Student: The target is a transcriptional regulator from an unclassified Oleiphilus, possibly just one domain of it.

Target sequence: MSIEIPVYMMRRPETCRTLGKGRTAFYNDISKGLMTPGVAITSRTVAWPSDEVFAVMKARIAGKSEAELKELVQNLLERRELGEA

Starting minibinder: MESEAEKVKKFQKLNEELLKEIEEISKSSSKFEAIEKVVELTVNKEMKMKDSKGARLTIYMMAIDVLSEKFGMTEKDIEEFEKKLEEKRKELQ

Predicted complex (target, then binder):
């Protein structure tokens, strides 16, 4: 099916479930550049764009190396800067 | 003024440092001591990222989540952490 699901903002519990990661492992991935940092959605909360979470999930399913995952994350962050997320 | 890539690298380093610090604290401190120490560390990291609300909130959420894994923090403990963190933020502004 070629219909794209709209990007939505994914909160930490759903993000962790999607990636199959516990809390500490998830934050370690962020520290290592294997996942993007959260985006502020209110003055007190963050979320992750769903397309970024799915992109990382698909890359891990495909067996991408850490170097490849870091490159993907850098590309995702560049997309944020250009307003293409 | 830093580029976005430089800000992300700085955030990643600060996040890694805080994770390691919380791990060390969890081995040597009671819950009350850990809350006090981690509040100060968290605010100090946040101040280095004052231009990035997402990064600051991510560090804050991480501190609570990891402390909760290590100590089993109750809602009262989390409220105390948040209260102390806000007090420290005001001191450093």
């Amino acid at each position: 099916m070629s219909i794209e699901i709209p990007v939505y903002m994914m909160r930490r519990p759903e993000t962790c479930r999607t990636l199959g990661k516990g809390r500490t492992a998830f934050y370690n991935d962020i520290s290592k550049g294997l996942m993007t940092p959260g985006v502020a959605i209110t003055s007190r909360t963050v979320a992750w764009p769903s397309d970024e979470v799915f992109a990382v999930m698909k890359a891990r399913i495909a067996g991408k190396s850490e170097a490849e995952l870091k490159e993907l994350v850098q590309n995702l962050l560049e997309r944020r800067e250009l307003g293409e997320a | 003024m830093e580029s976005e890539a430089e800000k992300v690298k700085k955030f990643q380093k600060l996040n890694e440092e805080l994770l390691k610090e919380i791990e060390e604290i969890s081995k040597s401190s009671s819950k009350f001591e850990a809350i006090e120490k981690v509040v100060e560390l968290t605010v100090n990291k946040e101040m280095k990222m004052k231009d990035s609300k997402g990064a600051r909130l991510t560090i804050y959420m991480m501190a609570i989540d990891v402390l909760s894994e290590k100590f089993g923090m109750t809602e009262k403990d989390i409220e105390e952490f948040e209260k102390k963190l806000e007090e420290k933020r005001k001191e450093l502004q």

Tutor: All the structures and effects here are model predictions, untested by experiment.

Student: What do M49V and E69M do to the starting binder?

Tutor: They are predicted to destabilize the complex. Glu69, in binder helix 3, packs against the target's Arg23 and hydrogen-bonds to Thr24 and to the backbone of both. Met49, in a binder loop, has no lasting target contact. The mutant has no reliable pose, and either mutation could be responsible.

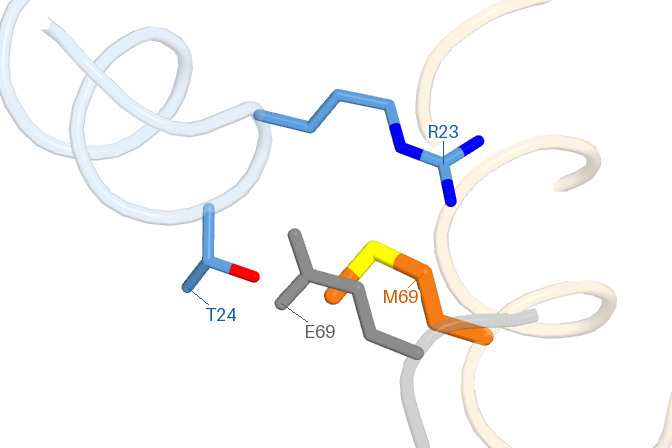
E69M beside the target's Arg23 and Thr24, with the old side chain gray, the new one orange and target residues blue. The close-ups each come from a single predicted structure, whose polar contacts are dashed; only those that persist from model to model count as bonds in the text.

Student: What about L57Q, in helix 3?

Tutor: Predicted affinity falls. The binder's Leu57 lies against the target's Ala40 and the loop from Ser43 to Val46. With glutamine the model cannot place the binder confidently, perhaps because a polar amide is costly to bury there.

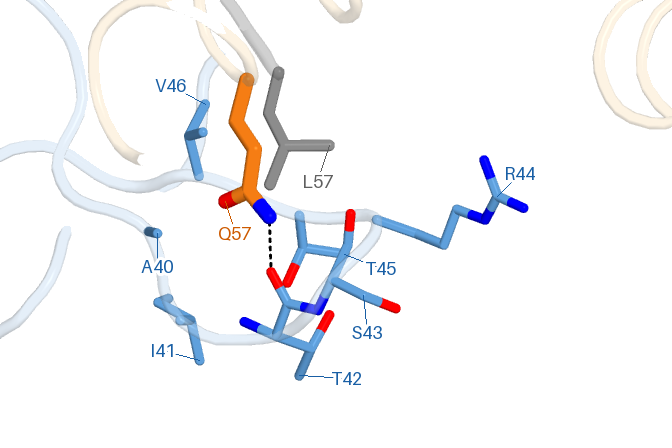
L57Q with the target's Ala40 through Val46.

Student: And L19G with E69D?

Tutor: That mutant is less likely to bind, by the model, and its pose is uncertain. Leu19, in binder helix 1, rests on the target's Tyr27 and Asn28. Glycine removes that side chain and tends to loosen helices, while aspartate may be too short for Glu69's hydrogen bonds.

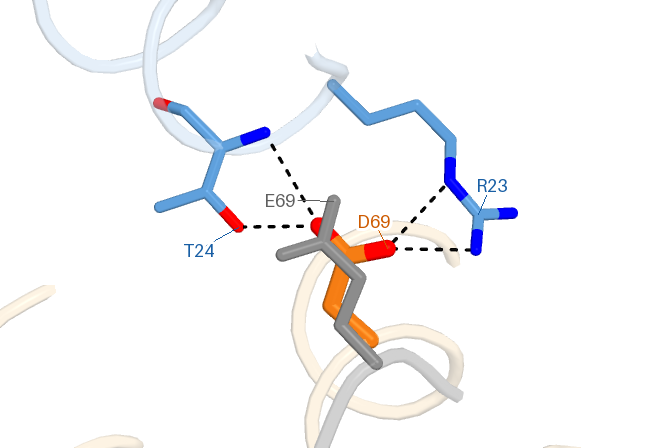
E69D near the target's Arg23 and Thr24.

Student: How does L19N fare with D65L?

Tutor: It is predicted to bind far worse, with no dependable pose. Asp65, in binder helix 3, forms salt bridges with the target's Arg12 and Arg23 and a hydrogen bond with Tyr27. Leucine can make none of these, though losing the binder's Leu19 may also contribute.

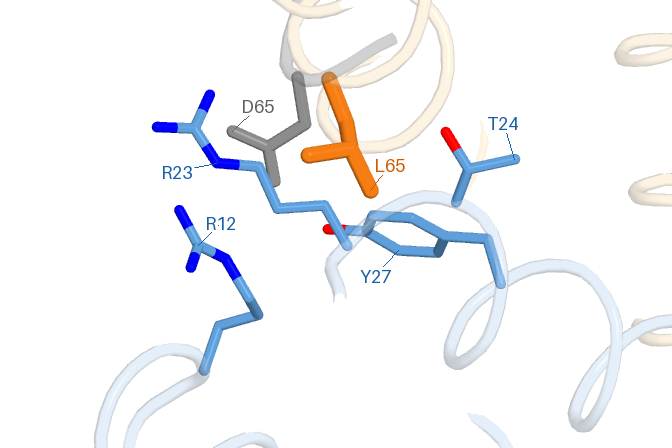
D65L, laid onto the earlier design's pose, with the target's Arg12, Arg23, Thr24 and Tyr27.

Student: What happens with D65E alone?

Tutor: Predicted affinity decreases, and the pose becomes uncertain. Glutamate keeps the charge but adds a carbon, so the target's Arg12, Arg23 and Tyr27 probably need the carboxylate just where aspartate holds it.

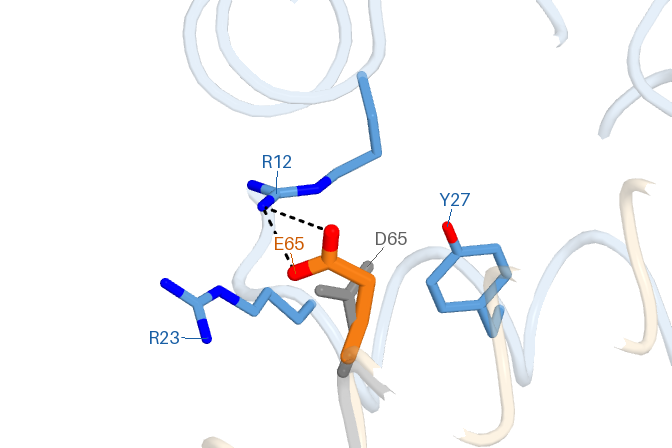
D65E among the target's Arg12, Arg23 and Tyr27.

Student: And E69Q?

Tutor: This is predicted to destabilize the complex, leaving no clear pose. Glutamine has glutamate's length but not its charge, and may be a poorer hydrogen-bond acceptor for the target's Arg23 and Thr24 in this design.

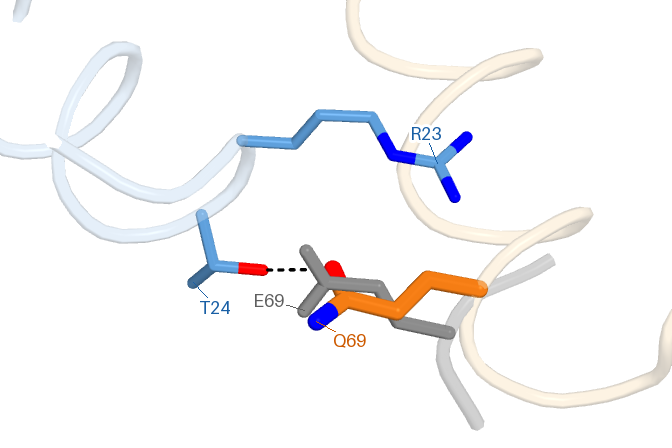
E69Q next to the target's Arg23 and Thr24.

Student: What about E69M together with E82Y?

Tutor: Predicted affinity rises, and this mutant becomes the reference. The binder's Met69 gives up the hydrogen bonds but still packs on the target's Arg23. In helix 4, Tyr82 lies against the target's Arg44, which Glu82 only grazed. The binder's Glu79 also gains a salt bridge to Arg44, and its Gln12 reaches the target's Gly33. Since E69M fared differently alongside M49V, its effect apart from its partners is unknown.

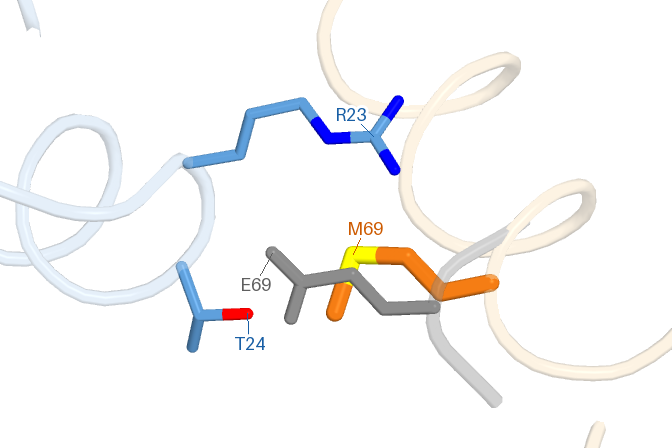
E69M with the target's Arg23 and Thr24.

Student: What does Y82Q do to this reference?

Tutor: The mutant is predicted to bind worse. Gln82 has no lasting hold on the target's Arg44, and the binder's Glu79 salt bridge and Gln12 contact with Gly33 disappear, although its Glu16 gains a backbone hydrogen bond to the target's Ser31. An aromatic ring plausibly offers arginine a broad face that steadies this corner.

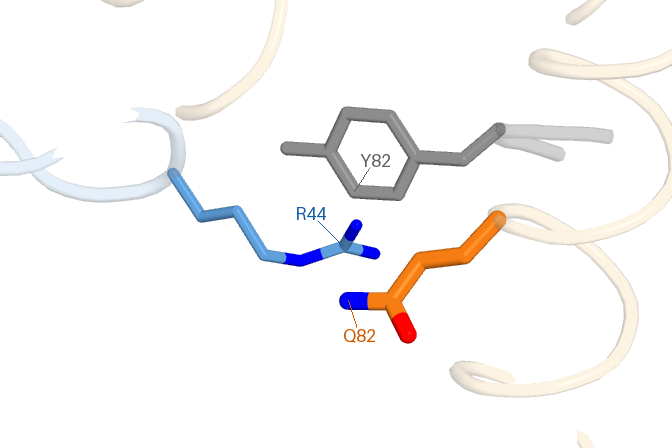
Y82Q beside the target's Arg44.

Student: How about T58F with E79V?

Tutor: Predicted affinity falls steeply, and no trustworthy pose remains. Thr58, in binder helix 3, hydrogen-bonds to the backbone of the target's Gly38, whereas phenylalanine is bulky and has no hydroxyl. Valine cannot replace Glu79's salt bridge to the target's Arg44. Either loss could matter.

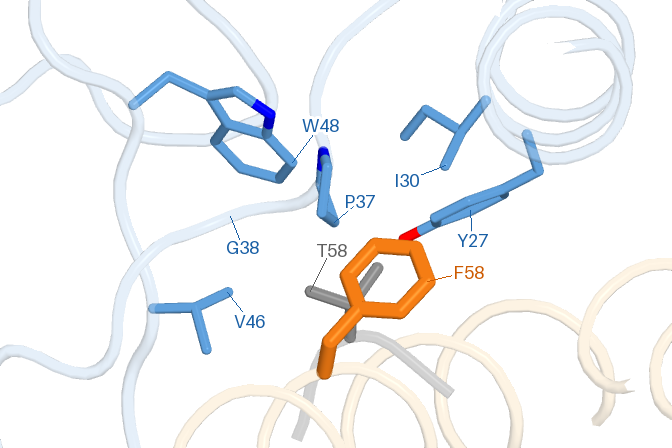
T58F with the target's Tyr27, Ile30, Pro37, Gly38, Val46 and Trp48.

Student: And K83R, in helix 4?

Tutor: Predicted affinity is essentially unchanged, so the reference stays. Neither side chain makes lasting contact with the target, and both are positively charged.

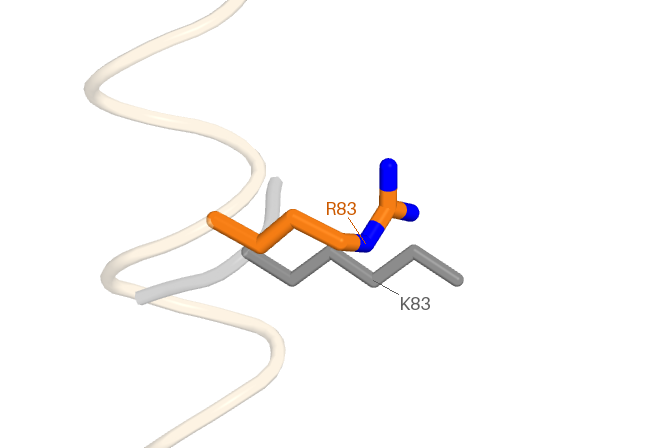
K83R, with no target residue close enough to be drawn.

Student: What comes of E4D with L19R?

Tutor: The mutant is much less likely to bind, by the model, and lacks a reliable pose. In helix 1 of the reference, Glu4 touches the target's Glu81 and Leu19 its Asn28. Aspartate shortens one side chain, while arginine puts a long, charged one near a target surface that already carries arginines. Their effects cannot be separated.

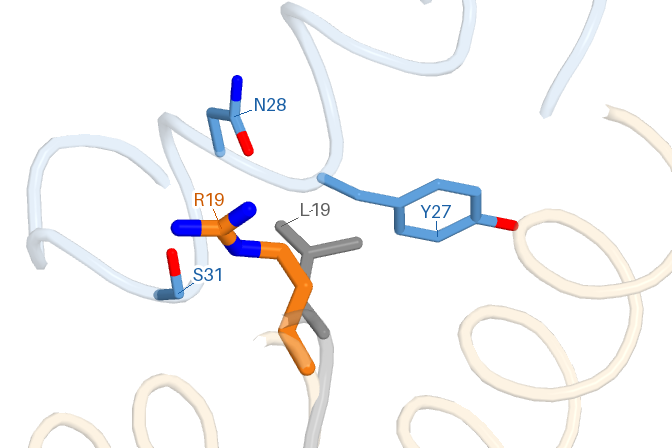
L19R near the target's Tyr27, Asn28 and Ser31.

Student: What about L19I?

Tutor: Predicted affinity decreases, and the binder's placement is uncertain. Isoleucine is as hydrophobic as leucine but branches next to the backbone, so shape seems to matter against the target's Asn28.

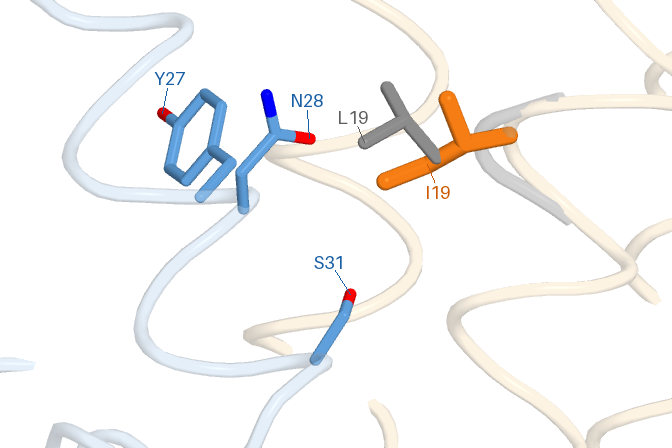
L19I with the target's Tyr27, Asn28 and Ser31.

Student: And Q12F with L57K?

Tutor: They are predicted to destabilize the complex greatly, with no convincing pose. Phenylalanine adds bulk where Gln12, in binder helix 1, meets the target's Gly33. Lysine puts a positive charge where Leu57 packs on the target's Arg44 and Val46. That fits the L57Q result, but Q12F may share the blame.

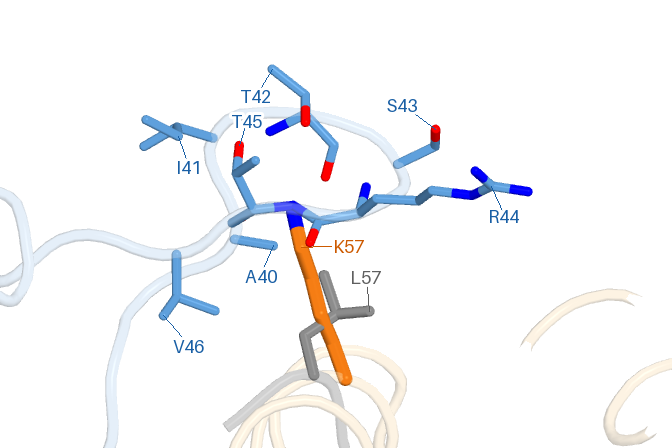
L57K, laid onto the earlier design's pose, with the target's Ala40 through Val46.

Student: How do L19N, E23Q and L57M fare together?

Tutor: This mutant is predicted to bind much worse, and its pose is unresolved. The binder's Glu23, in helix 1, has no lasting target contact, so suspicion falls on the replaced leucines. Asparagine is shorter and polar beside the target's Asn28, and methionine, though hydrophobic, may fit the loop around Val46 differently.

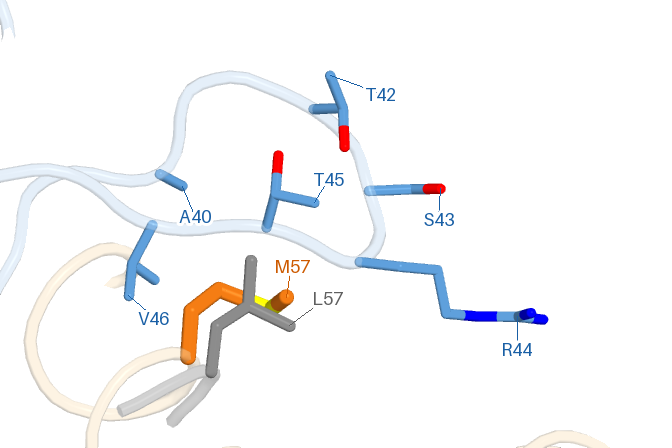
L57M with the target's Ala40 and Thr42 through Val46.

Student: What about G54V, D65Q and Y82R?

Tutor: Predicted affinity falls sharply, with no dependable pose. Gly54, in binder helix 3, skims the target's Gly38 to Ala40 and Val46, so valine may crowd them. Gln65 lacks the charge for salt bridges to the target's Arg12 and Arg23, and Arg82 brings a like charge toward its Arg44. Any of these could contribute.

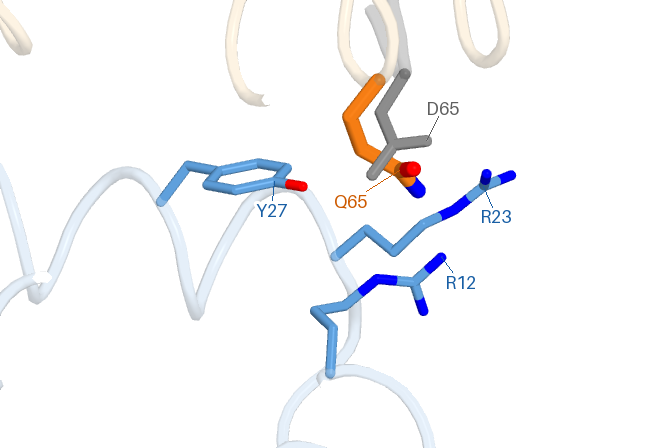
D65Q, laid onto the earlier design's pose, with the target's Arg12, Arg23 and Tyr27.

Student: What does N15L do, in helix 1?

Tutor: Predicted affinity increases greatly, making this the new reference. The binder's Asn15 hydrogen-bonds to the target's Ser31, while leucine gives up that bond and packs against both Ser31 and Ile30. Covering hydrophobic Ile30 appears to outweigh the lost bond and the loss of the binder's Gln12 contact with the target's Gly33.

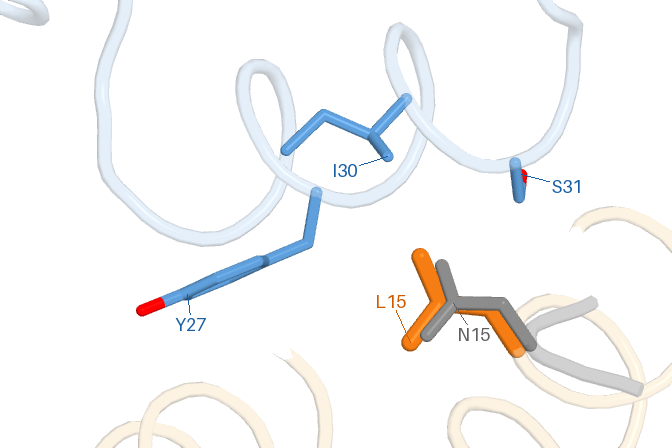
N15L beside the target's Tyr27, Ile30 and Ser31.

Student: And L19M, Y60Q and M61Q?

Tutor: Together they are predicted to stabilize the complex, and all are carried forward. The binder's Met19 spans the target's Thr24, Tyr27 and Asn28, where Leu19 meets only Asn28. In helix 3, position 60 has no lasting target contact either way, and Gln61 keeps Met61's contact with the target's Val46 but not with Arg12. The binder's Asp65 trades its salt bridge to the target's Arg23 for a backbone hydrogen bond. Methionine's flexible reach is a plausible source of the gain, but no mutant isolates it.

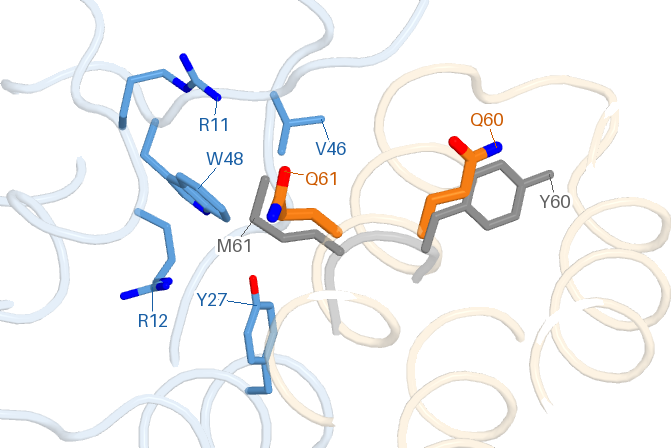
M61Q and Y60Q with the target's Arg11, Arg12, Tyr27, Val46 and Trp48.

Student: What happens with L15M, M62H and Y82H?

Tutor: The mutant is less likely to bind, by the model. The binder's Met15 keeps the target's Ile30 and Ser31 and adds Tyr27, but Met19 loses Tyr27. In helix 3, His62 packs on that tyrosine as Met62 does. His82 still lies on the target's Arg44, without the hydrogen bond that Tyr82 makes to its backbone in the current reference. These mixed changes single out no cause.

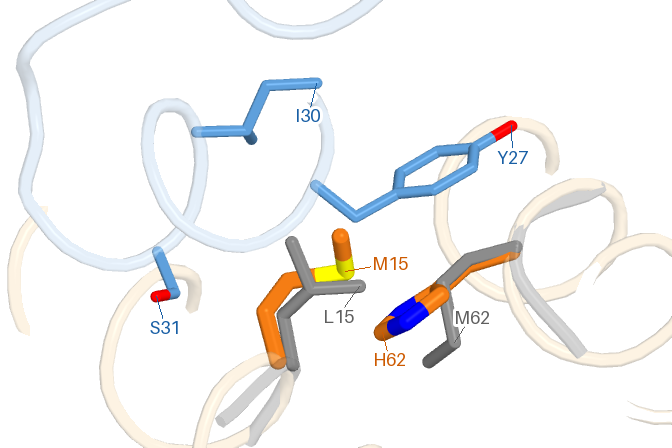
L15M and M62H with the target's Tyr27, Ile30 and Ser31.

Student: How about Q12N, L15I and E79D?

Tutor: The mutant is predicted to bind worse. The binder's Asn12 keeps Gln12's contact with the target's Ser31, but Ile15 no longer reaches Ile30. The shorter Asp79 only brushes the target's Arg44, losing the salt bridge. Both losses probably outweigh the new packing of the binder's Asp65 on the target's Arg12.

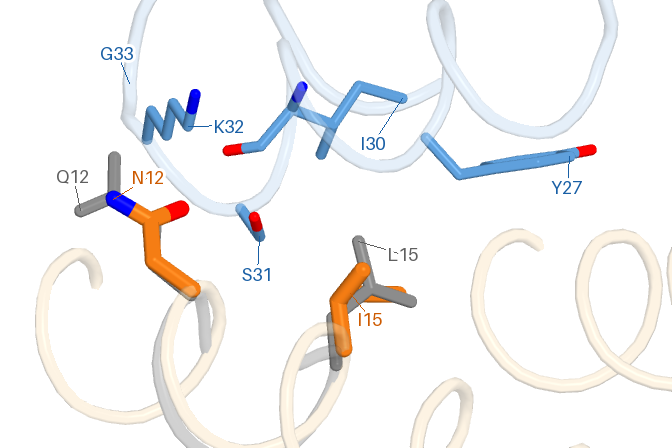
Q12N and L15I with the target's Tyr27 and Ile30 through Gly33.

Student: Which design is best overall?

Tutor: The one carrying N15L, L19M, Y60Q, M61Q, E69M and E82Y. It is predicted to bind far better than the starting design, and its modelled interface is confident.

Final sequence: MESEAEKVKKFQKLLEELMKEIEEISKSSSKFEAIEKVVELTVNKEMKMKDSKGARLTIQQMAIDVLSMKFGMTEKDIEEFYKKLEEKRKELQ

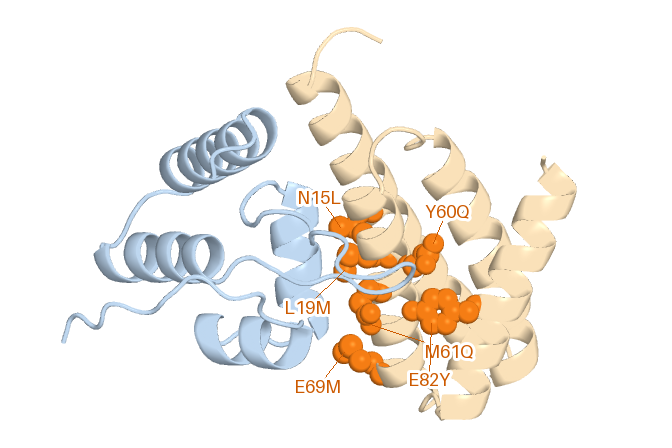
The whole final complex, with the target pale blue, the binder pale orange and side chains that differ from the start as orange spheres.

Student: So what does this target want from a binder?

Tutor: The predictions favor hydrophobic side chains of the right shape on helix 1: Leu15 and Phe11 against the target's Ile30, and Met19 along its Thr24, Tyr27 and Asn28. On binder helix 3, they favor Leu57 against the target loop around Val46, Thr58's hydroxyl at the Gly38 backbone, and the short, acidic Asp65 by Arg12, Arg23 and Tyr27. On helix 4, aromatic Tyr82 and the long, acidic Glu79 hold the target's Arg44.

Single mutants argue against glutamine at binder positions 57 and 82, isoleucine at 19 and glutamate at 65, and against glutamine at 69 in the starting design. Combined mutants suggest, less firmly, avoiding bulk at 54 and 58, isoleucine at 15, a shorter acid at 79 and positive charge near the target's arginines.